# Tuning a nanobody interface by side-chain replacement

The target is a cullin neddylation domain-containing protein from Mesangiospermae.

Target sequence: MQFEITLLHLQIPLPPVDEKKKVIEDVDKDRRYAIDASIVRIMKSRKVLGHQNLVMECVEQLGRMFKPDFKAIKKRIEDLITRDYLERDKDNPNMFRYLA

Starting nanobody, numbered sequentially along its chain: DVQLVESGGGLVQAGGSLRLSCAASGFTFSDYSMYWGRQAPGKGREWVSGIDAEDGIKAYASSVKGRFTISRDNAKNTLYLQMNNLKPEDTALYYCARDYDDDSLKDYWGQGTQVTVSS

The two are predicted to dock like this:
Amino acid sequence: MQFEITLLHLQIPLPPVDEKKKVIEDVDKDRRYAIDASIVRIMKSRKVLGHQNLVMECVEQLGRMFKPDFKAIKKRIEDLITRDYLERDKDNPNMFRYLA
Amino acid sequence: DVQLVESGGGLVQAGGSLRLSCAASGFTFSDYSMYWGRQAPGKGREWVSGIDAEDGIKAYASSVKGRFTISRDNAKNTLYLQMNNLKPEDTALYYCARDYDDDSLKDYWGQGTQVTVSS
Repeated sequence: MQFEITLLHLQIPLPPVDEKKKVIEDVDKDRRYAIDASIVRIMKSRKVLGHQNLVMECVEQLGRMFKPDFKAIKKRIEDLITRDYLERDKDNPNMFRYLA
Repeated sequence: DVQLVESGGGLVQAGGSLRLSCAASGFTFSDYSMYWGRQAPGKGREWVSGIDAEDGIKAYASSVKGRFTISRDNAKNTLYLQMNNLKPEDTALYYCARDYDDDSLKDYWGQGTQVTVSS
């Protein structure tokens, strides 16, 4: 169903379904980039850091920008390990080491 | 139904302490990360503290770190915020919030409890 808007409403037009999905993806990509940058910055400085401390520091740094999200941060840590930015310690899988 | 009921607010002098509680019902409390937020008059909502469900990791906004302590009692389905060394700028409506579900992406929050800190 096509949505019709008066002249006053044309100042903020509704995007098409495909453009709305793209805008959501762009916002989500920006959040992931910010989380990744925070994790890398912390790990580059610390070199070796435990899971709990990494998550805590990341939440506290990002909390000034948007609502903290423990789940998202943990997902990004796992992705960065898969992409070889971080590695788990052989003897303690809750300890991370910076690789790049 | 998800319900979050805050209590423990009140009027207190600067330097004082208060302990806030948030009684939760309608969901499995231990499965969800929980948060405290606040809203001062004429200002937007701000994040105060969070506690992770999985690991119990606690995090704080820089303005309250070292003065506030978040905790939870999963047996009582209750979230707490111990507030020490209160300042006039801590005056706000304090509310607890439950983290979203992966399926719904919907956050839940309570009505809040008023904290007023006088000089």

Every structure and binding outcome here comes from computation, not from experiment.

## 1. Mutant D107->E

The D107->E mutant shows unchanged predicted binding. In the binder's CDR3, D107 forms a salt bridge with target K67. The longer glutamate keeps that bridge and also rests against the lysine, but the added contact brings no clear benefit. The starting design remains the baseline.

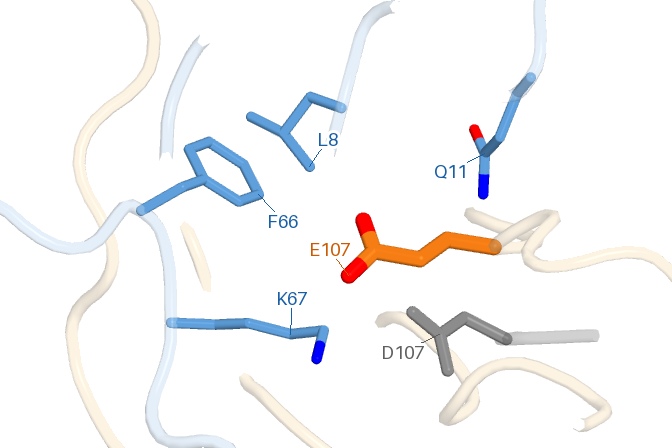
D107->E, with the old side chain gray, the new one orange, and target L8, Q11, F66 and K67 blue. These views use one predicted model apiece and draw its polar contacts as dashes; only those that persist from model to model count as bonds in the text.

## 2. Mutant D52->E

Binding after D52->E is predicted to be reduced. In CDR2, D52 lies against target F70 and pairs with target K74. Glutamate preserves both interactions, so the contacts do not explain the loss, though its extra length may fit less comfortably. D52 stays.

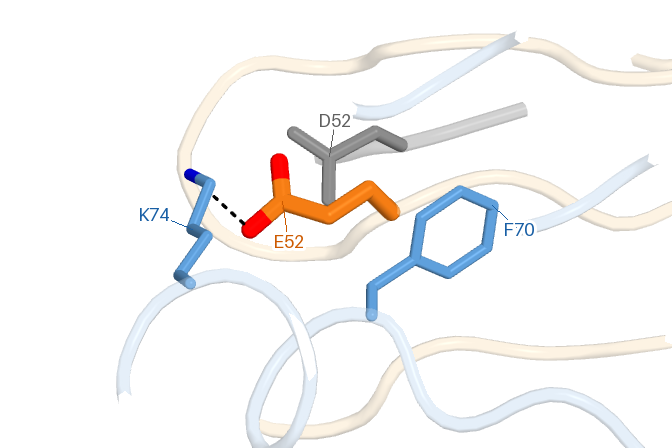
D52->E beside target F70 and K74.

## 3. Mutant K58->T

In the model, the K58->T mutant seems to bind about as strongly as the baseline. Either side chain at this CDR2 position only grazes target M56, which suggests a minor role. Binder Y100 gains a hydrogen bond to target R31, without evident benefit. K58 stays.

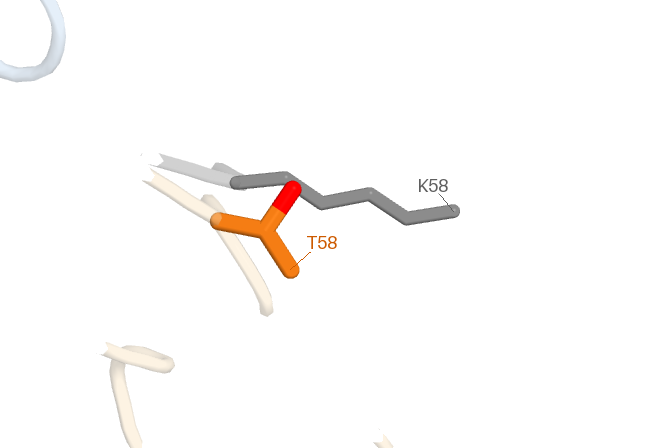
K58->T, with no target residue near enough to draw.

## 4. Mutant S33->D

For S33->D, predicted binding is higher. Serine in CDR1 scarcely reaches target F70, whereas aspartate settles against it. Elsewhere, binder D99 gains a salt bridge to target K67, while binder D102 loses one to target K71. The gain could come from the local contact or from this wider rearrangement. The mutant becomes the baseline.

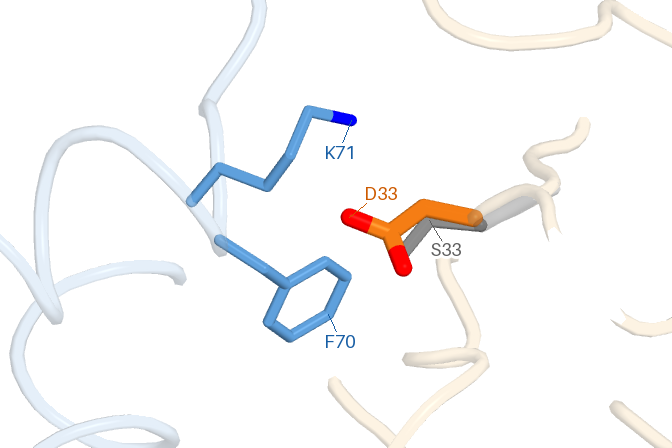
S33->D near target F70 and K71, with the old binder overlaid on the new pose.

## 5. Mutant D55->E

The D55->E mutant shows better predicted binding. In the baseline, D55 of CDR2 forms a salt bridge with target K74. Glutamate keeps it and adds a hydrogen bond to target H51, so one more methylene probably helps the acid reach both partners. E55 joins the baseline.

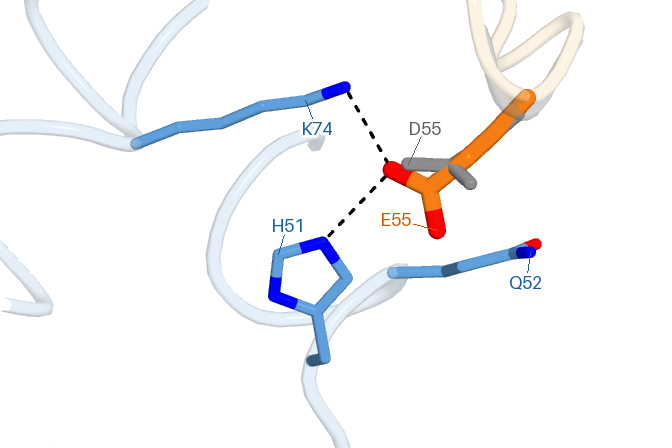
D55->E with target H51, Q52 and K74.

## 6. Mutant S104->T

Modelled binding after S104->T appears unchanged. Neither residue at this CDR3 position makes a lasting contact with the target. Binder D33 loses a salt bridge to target K71, and binder Y35 no longer rests on target K67, at no apparent cost. S104 stays.

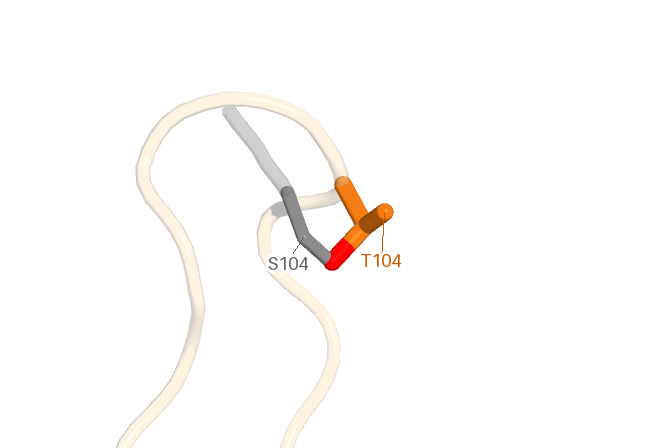
S104->T, with no target residue close enough to show.

## 7. Mutant Y35->D and Y100->K

The mutant carrying Y35->D and Y100->K is predicted to bind more strongly than the baseline. In CDR1, Y35 lies against target K67, and aspartate adds a salt bridge to that contact. In CDR3, Y100 hydrogen-bonds to target D69 and makes a backbone hydrogen bond with target K71, whereas lysine merely brushes D69.

The new charge pair may outweigh the lost bonds, but neither replacement can be credited alone. Both enter the baseline.

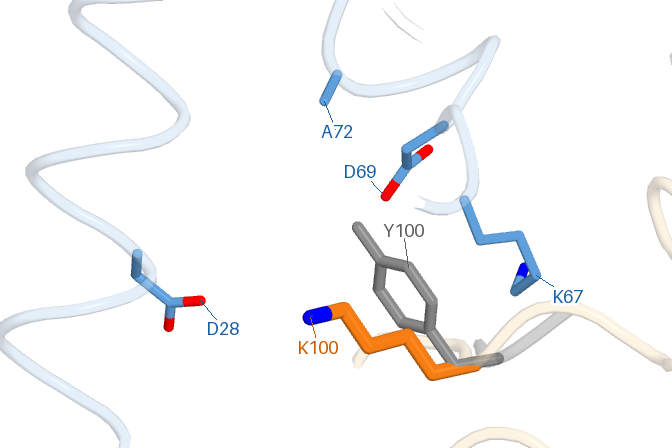
Y100->K with target D28, K67, D69 and A72.

## 8. Mutant D52->W and A97->R

For D52->W with A97->R, predicted binding is far lower. Tryptophan spreads over target H51, V55, F70, I73 and K74 but gives up the aspartate's salt bridge to K74. In CDR3, arginine loses the alanine's faint contact with target K67.

The pose shifts, and binder D35 loses its bridge to K67. A broader contact apparently cannot offset this disruption, although either replacement could be responsible. Neither is kept.

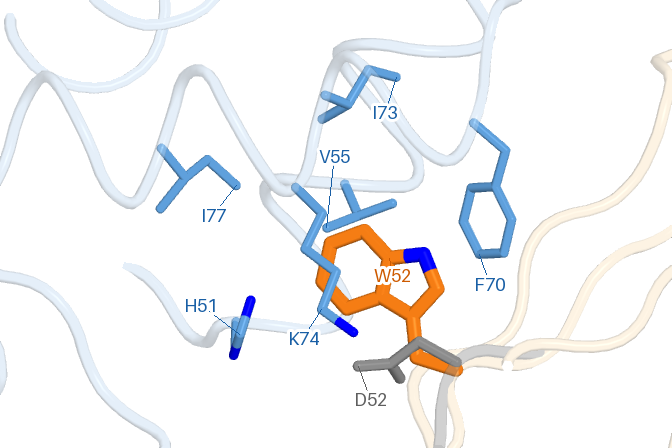
D52->W among target H51, V55, F70, I73 and K74, with the old binder overlaid on the new pose.

## 9. Mutant D107->E

Made on the current baseline, the D107->E mutant shows unchanged predicted binding. This time glutamate loses the salt bridge and hardly meets target K67, while binder L105 gains contact with target I24. Binder D35 and D99 also pair with K67, which may make a third acid dispensable. D107 stays.

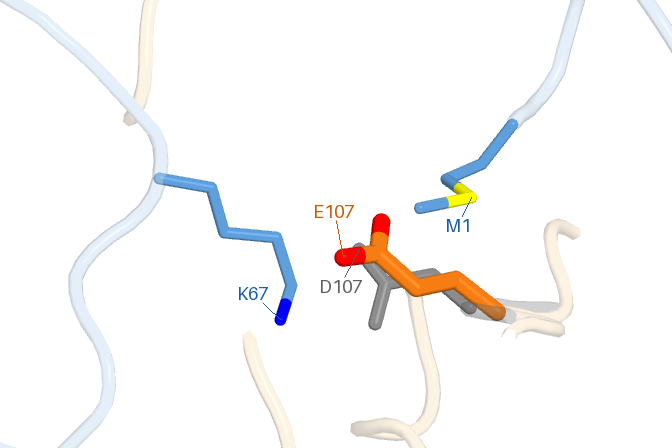
D107->E near target M1 and K67, with the old binder overlaid on the new pose.

## 10. Mutant D35->Y and E55->D

Binding after D35->Y and E55->D is predicted to be reduced. Tyrosine touches target K67, P68 and F70 and hydrogen-bonds to the P68 backbone, but cannot form the salt bridge with K67. Aspartate at binder position 55 still pairs with target K74 but loses the hydrogen bond to target H51. The result agrees with mutants 5 and 7, without separating the two reversions. The baseline stands.

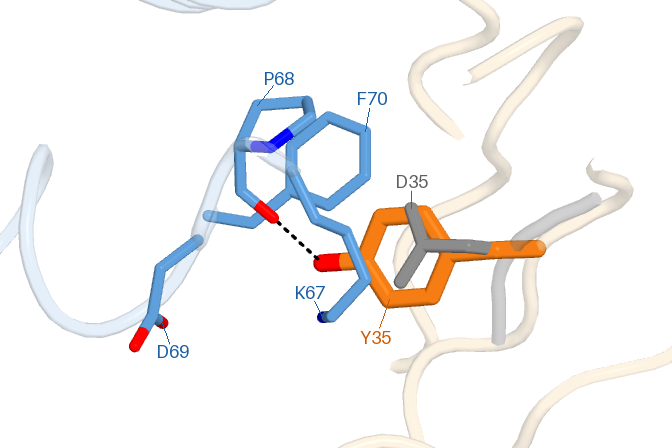
D35->Y beside target K67, P68, D69 and F70.

## 11. Mutant I57->Q

The I57->Q mutant is predicted to bind far less strongly than the baseline. In CDR2, I57 nestles among target Q52, V55, M56 and F70, a largely hydrophobic patch. The mutant yields no reliable bound structure, so its contacts are unknown, but a polar amide is plausibly a poor match for this surface. I57 stays.

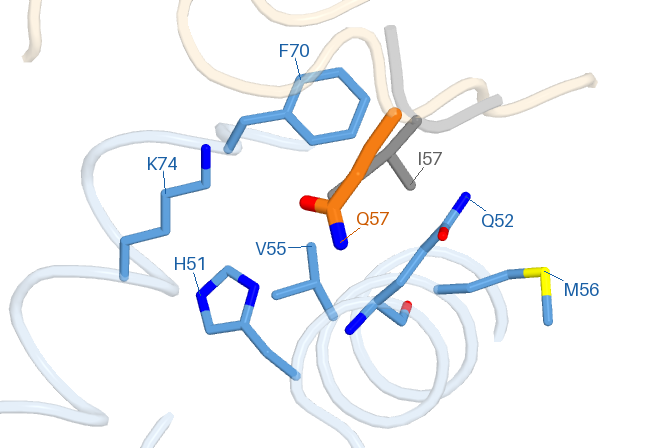
I57->Q with target Q52, V55, M56 and F70.

## 12. Mutant D33->N and D107->I

For D33->N with D107->I, predicted binding is steady. Asparagine stays against target F70 and sheds both a salt bridge to target K71 and a like-charge approach to target D69, changes that may cancel. Isoleucine touches target K67 without the aspartate's charge pairing. Neither acid looks essential here, but the baseline is retained.

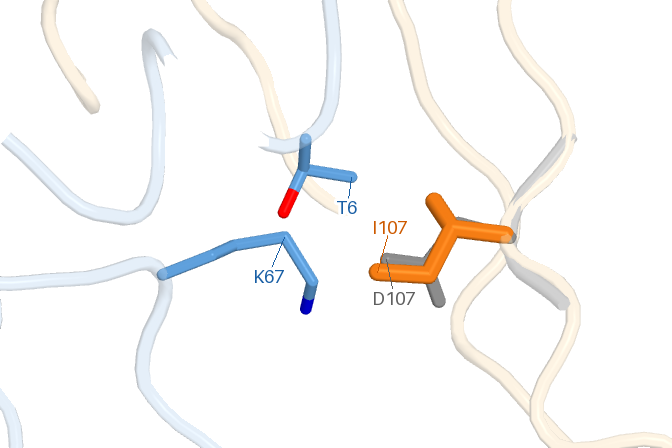
D107->I near target T6 and K67, with the old binder overlaid on the new pose.

## 13. Mutant A59->L

The A59->L mutant shows much poorer predicted binding. The methyl group of this CDR2 alanine sits against a target helix at V59 and E60. With leucine, the binder cannot be placed with confidence, perhaps because there is no room for a larger side chain. A59 stays.

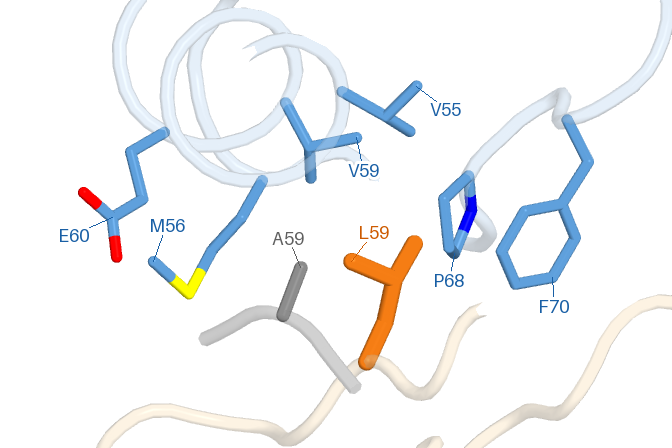
A59->L among target V55, M56, V59, E60, P68 and F70.

## 14. Mutant K58->R

Computed binding after K58->R appears unchanged. Lysine and arginine both only skim target M56 and E60. Together with the earlier threonine, this suggests that binder position 58 tolerates changes in size and charge despite its sensitive neighbours. The baseline stands.

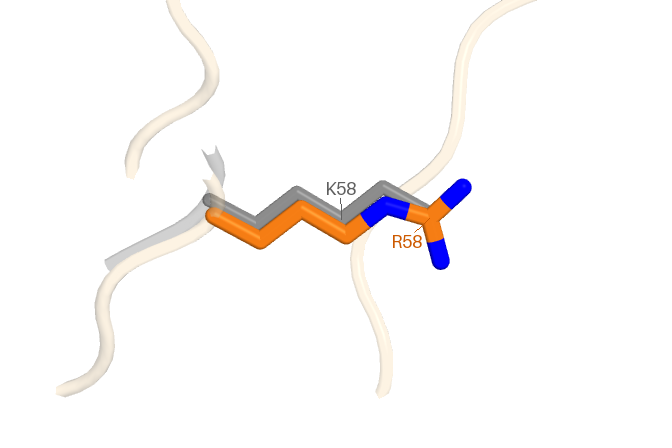
K58->R, with no target residue within drawing range.

## 15. Mutant D33->Y

The D33->Y mutant is expected to bind far less strongly than the baseline. Aspartate fits against target F70 and pairs with target K71, while tyrosine gives no trustworthy complex to inspect. Since neutral asparagine is tolerated in mutant 12, bulk is a likelier cause than lost charge. D33 stays.

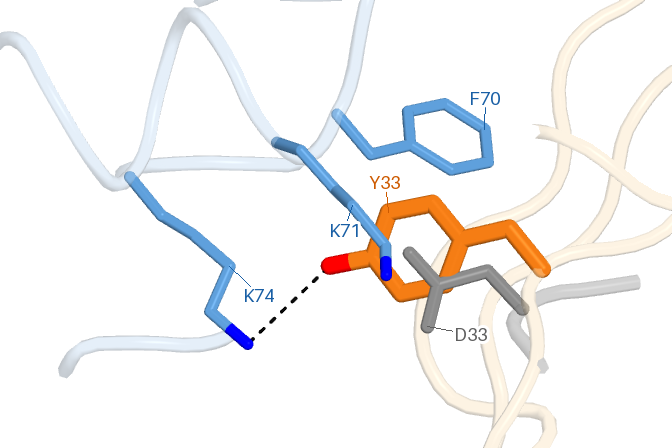
D33->Y beside target F70, K71 and K74.

## 16. Mutant A59->S

For A59->S, predicted binding is far lower. Serine touches target V59 and E60 just as alanine does, so the contacts alone offer no explanation. One possibility is the cost of burying a hydroxyl without a hydrogen-bond partner. Taken with leucine, this points to a site that needs a small, nonpolar residue. Alanine is retained.

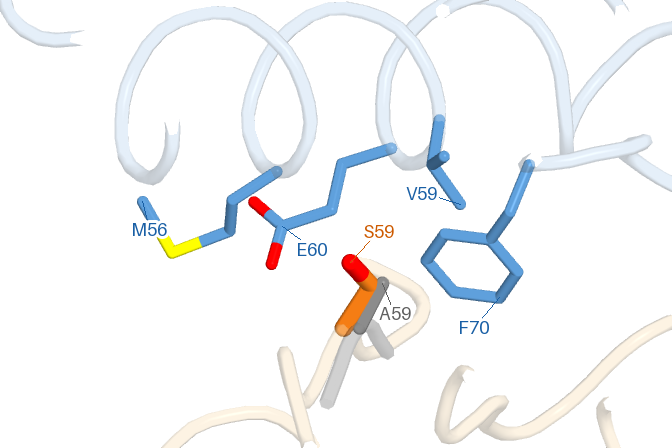
A59->S with target M56, V59, E60 and F70.

## 17. Mutant D33->S

The D33->S mutant shows unchanged predicted binding. Serine now rests on target F70, and both the attraction to target K71 and the repulsion from target D69 disappear. The advantage of aspartate in mutant 4 therefore seems to depend on the surrounding sequence, which has since changed. D33 remains in the baseline.

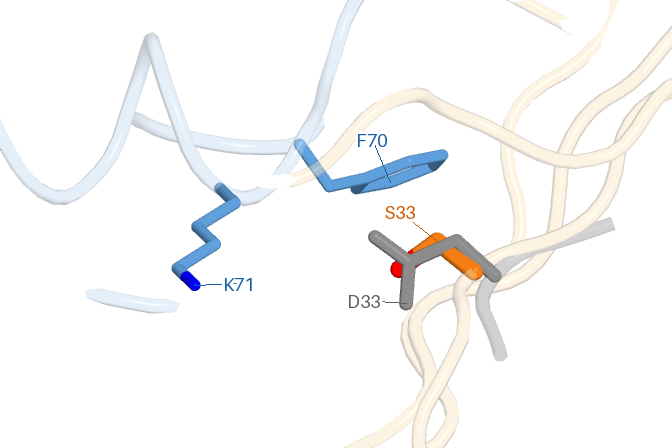
D33->S near target F70 and K71.

## 18. Mutant I57->N

Binding after I57->N is predicted to be greatly reduced. Asparagine hydrogen-bonds to target Q52 and its backbone and still touches target M56 and F70, but loses the isoleucine's contact with V55. The pose shifts, taking binder W47 off target V59 and E60. As with glutamine, a polar group seems a poor substitute for hydrophobic fit. I57 stays.

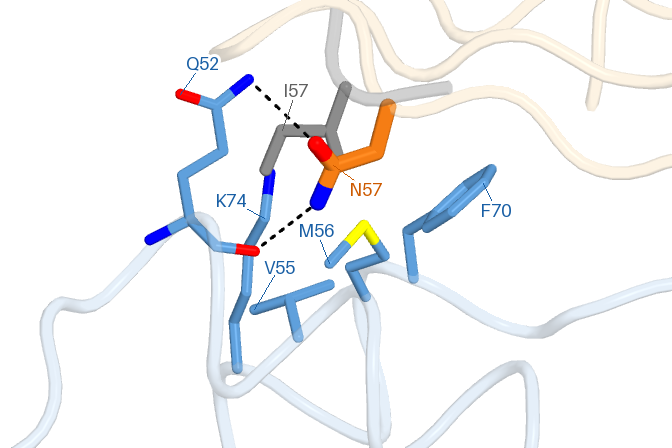
I57->N among target Q52, V55, M56, F70 and K74.

## 19. Mutant E55->T

The E55->T mutant is predicted to bind far less strongly than the baseline. Glutamate links target H51 and K74, whereas the mutant has no dependable binding pose. Short, uncharged threonine cannot form the salt bridge that both acids make, which may explain the large loss. E55 stays.

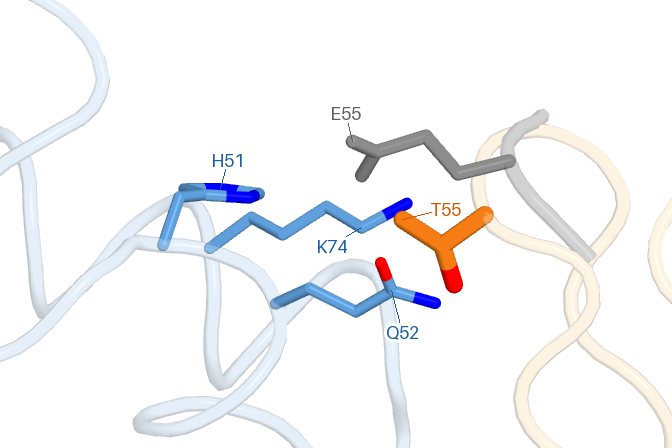
E55->T with target H51, Q52 and K74.

## The final design and what the target wants

The best design is mutant 7, which carries S33->D, Y35->D, D55->E and Y100->K. Its predicted binding is far better than that of the start, and its interface is modelled with moderate confidence.

Final sequence: DVQLVESGGGLVQAGGSLRLSCAASGFTFSDYDMDWGRQAPGKGREWVSGIDAEEGIKAYASSVKGRFTISRDNAKNTLYLQMNNLKPEDTALYYCARDKDDDSLKDYWGQGTQVTVSS

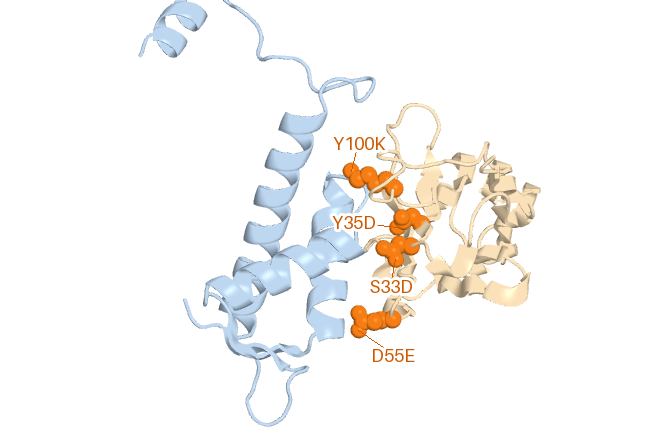
The final complex, with the target pale blue, the binder pale orange, and side chains that differ from the start as orange spheres.

The predictions favor a close hydrophobic fit flanked by acids. Binder position 57 suits a nonpolar residue, with isoleucine covering target V55, M56 and F70, and position 59 suits a small alanine against target V59 and E60. Binder framework residues W47, Y60 and K65 also meet that helix, though no replacement tests them.

The acids face the target's lysines. Binder D52, E54 and E55 surround target K74, and length matters: aspartate is preferred at 52, and glutamate at 55, where it also reaches target H51. Binder D35, D99 and D107 surround target K67. D35 is supported only by paired replacements, and the charge at 107 appears optional.

Binder position 33 accepts aspartate, serine or asparagine in this setting, while 58 and 104 tolerate the replacements tried. The predictions argue against polar amides at 57, a larger or more polar residue at 59, a bulky ring at 33, loss of the acid at 55, and tryptophan at 52 combined with arginine at 97.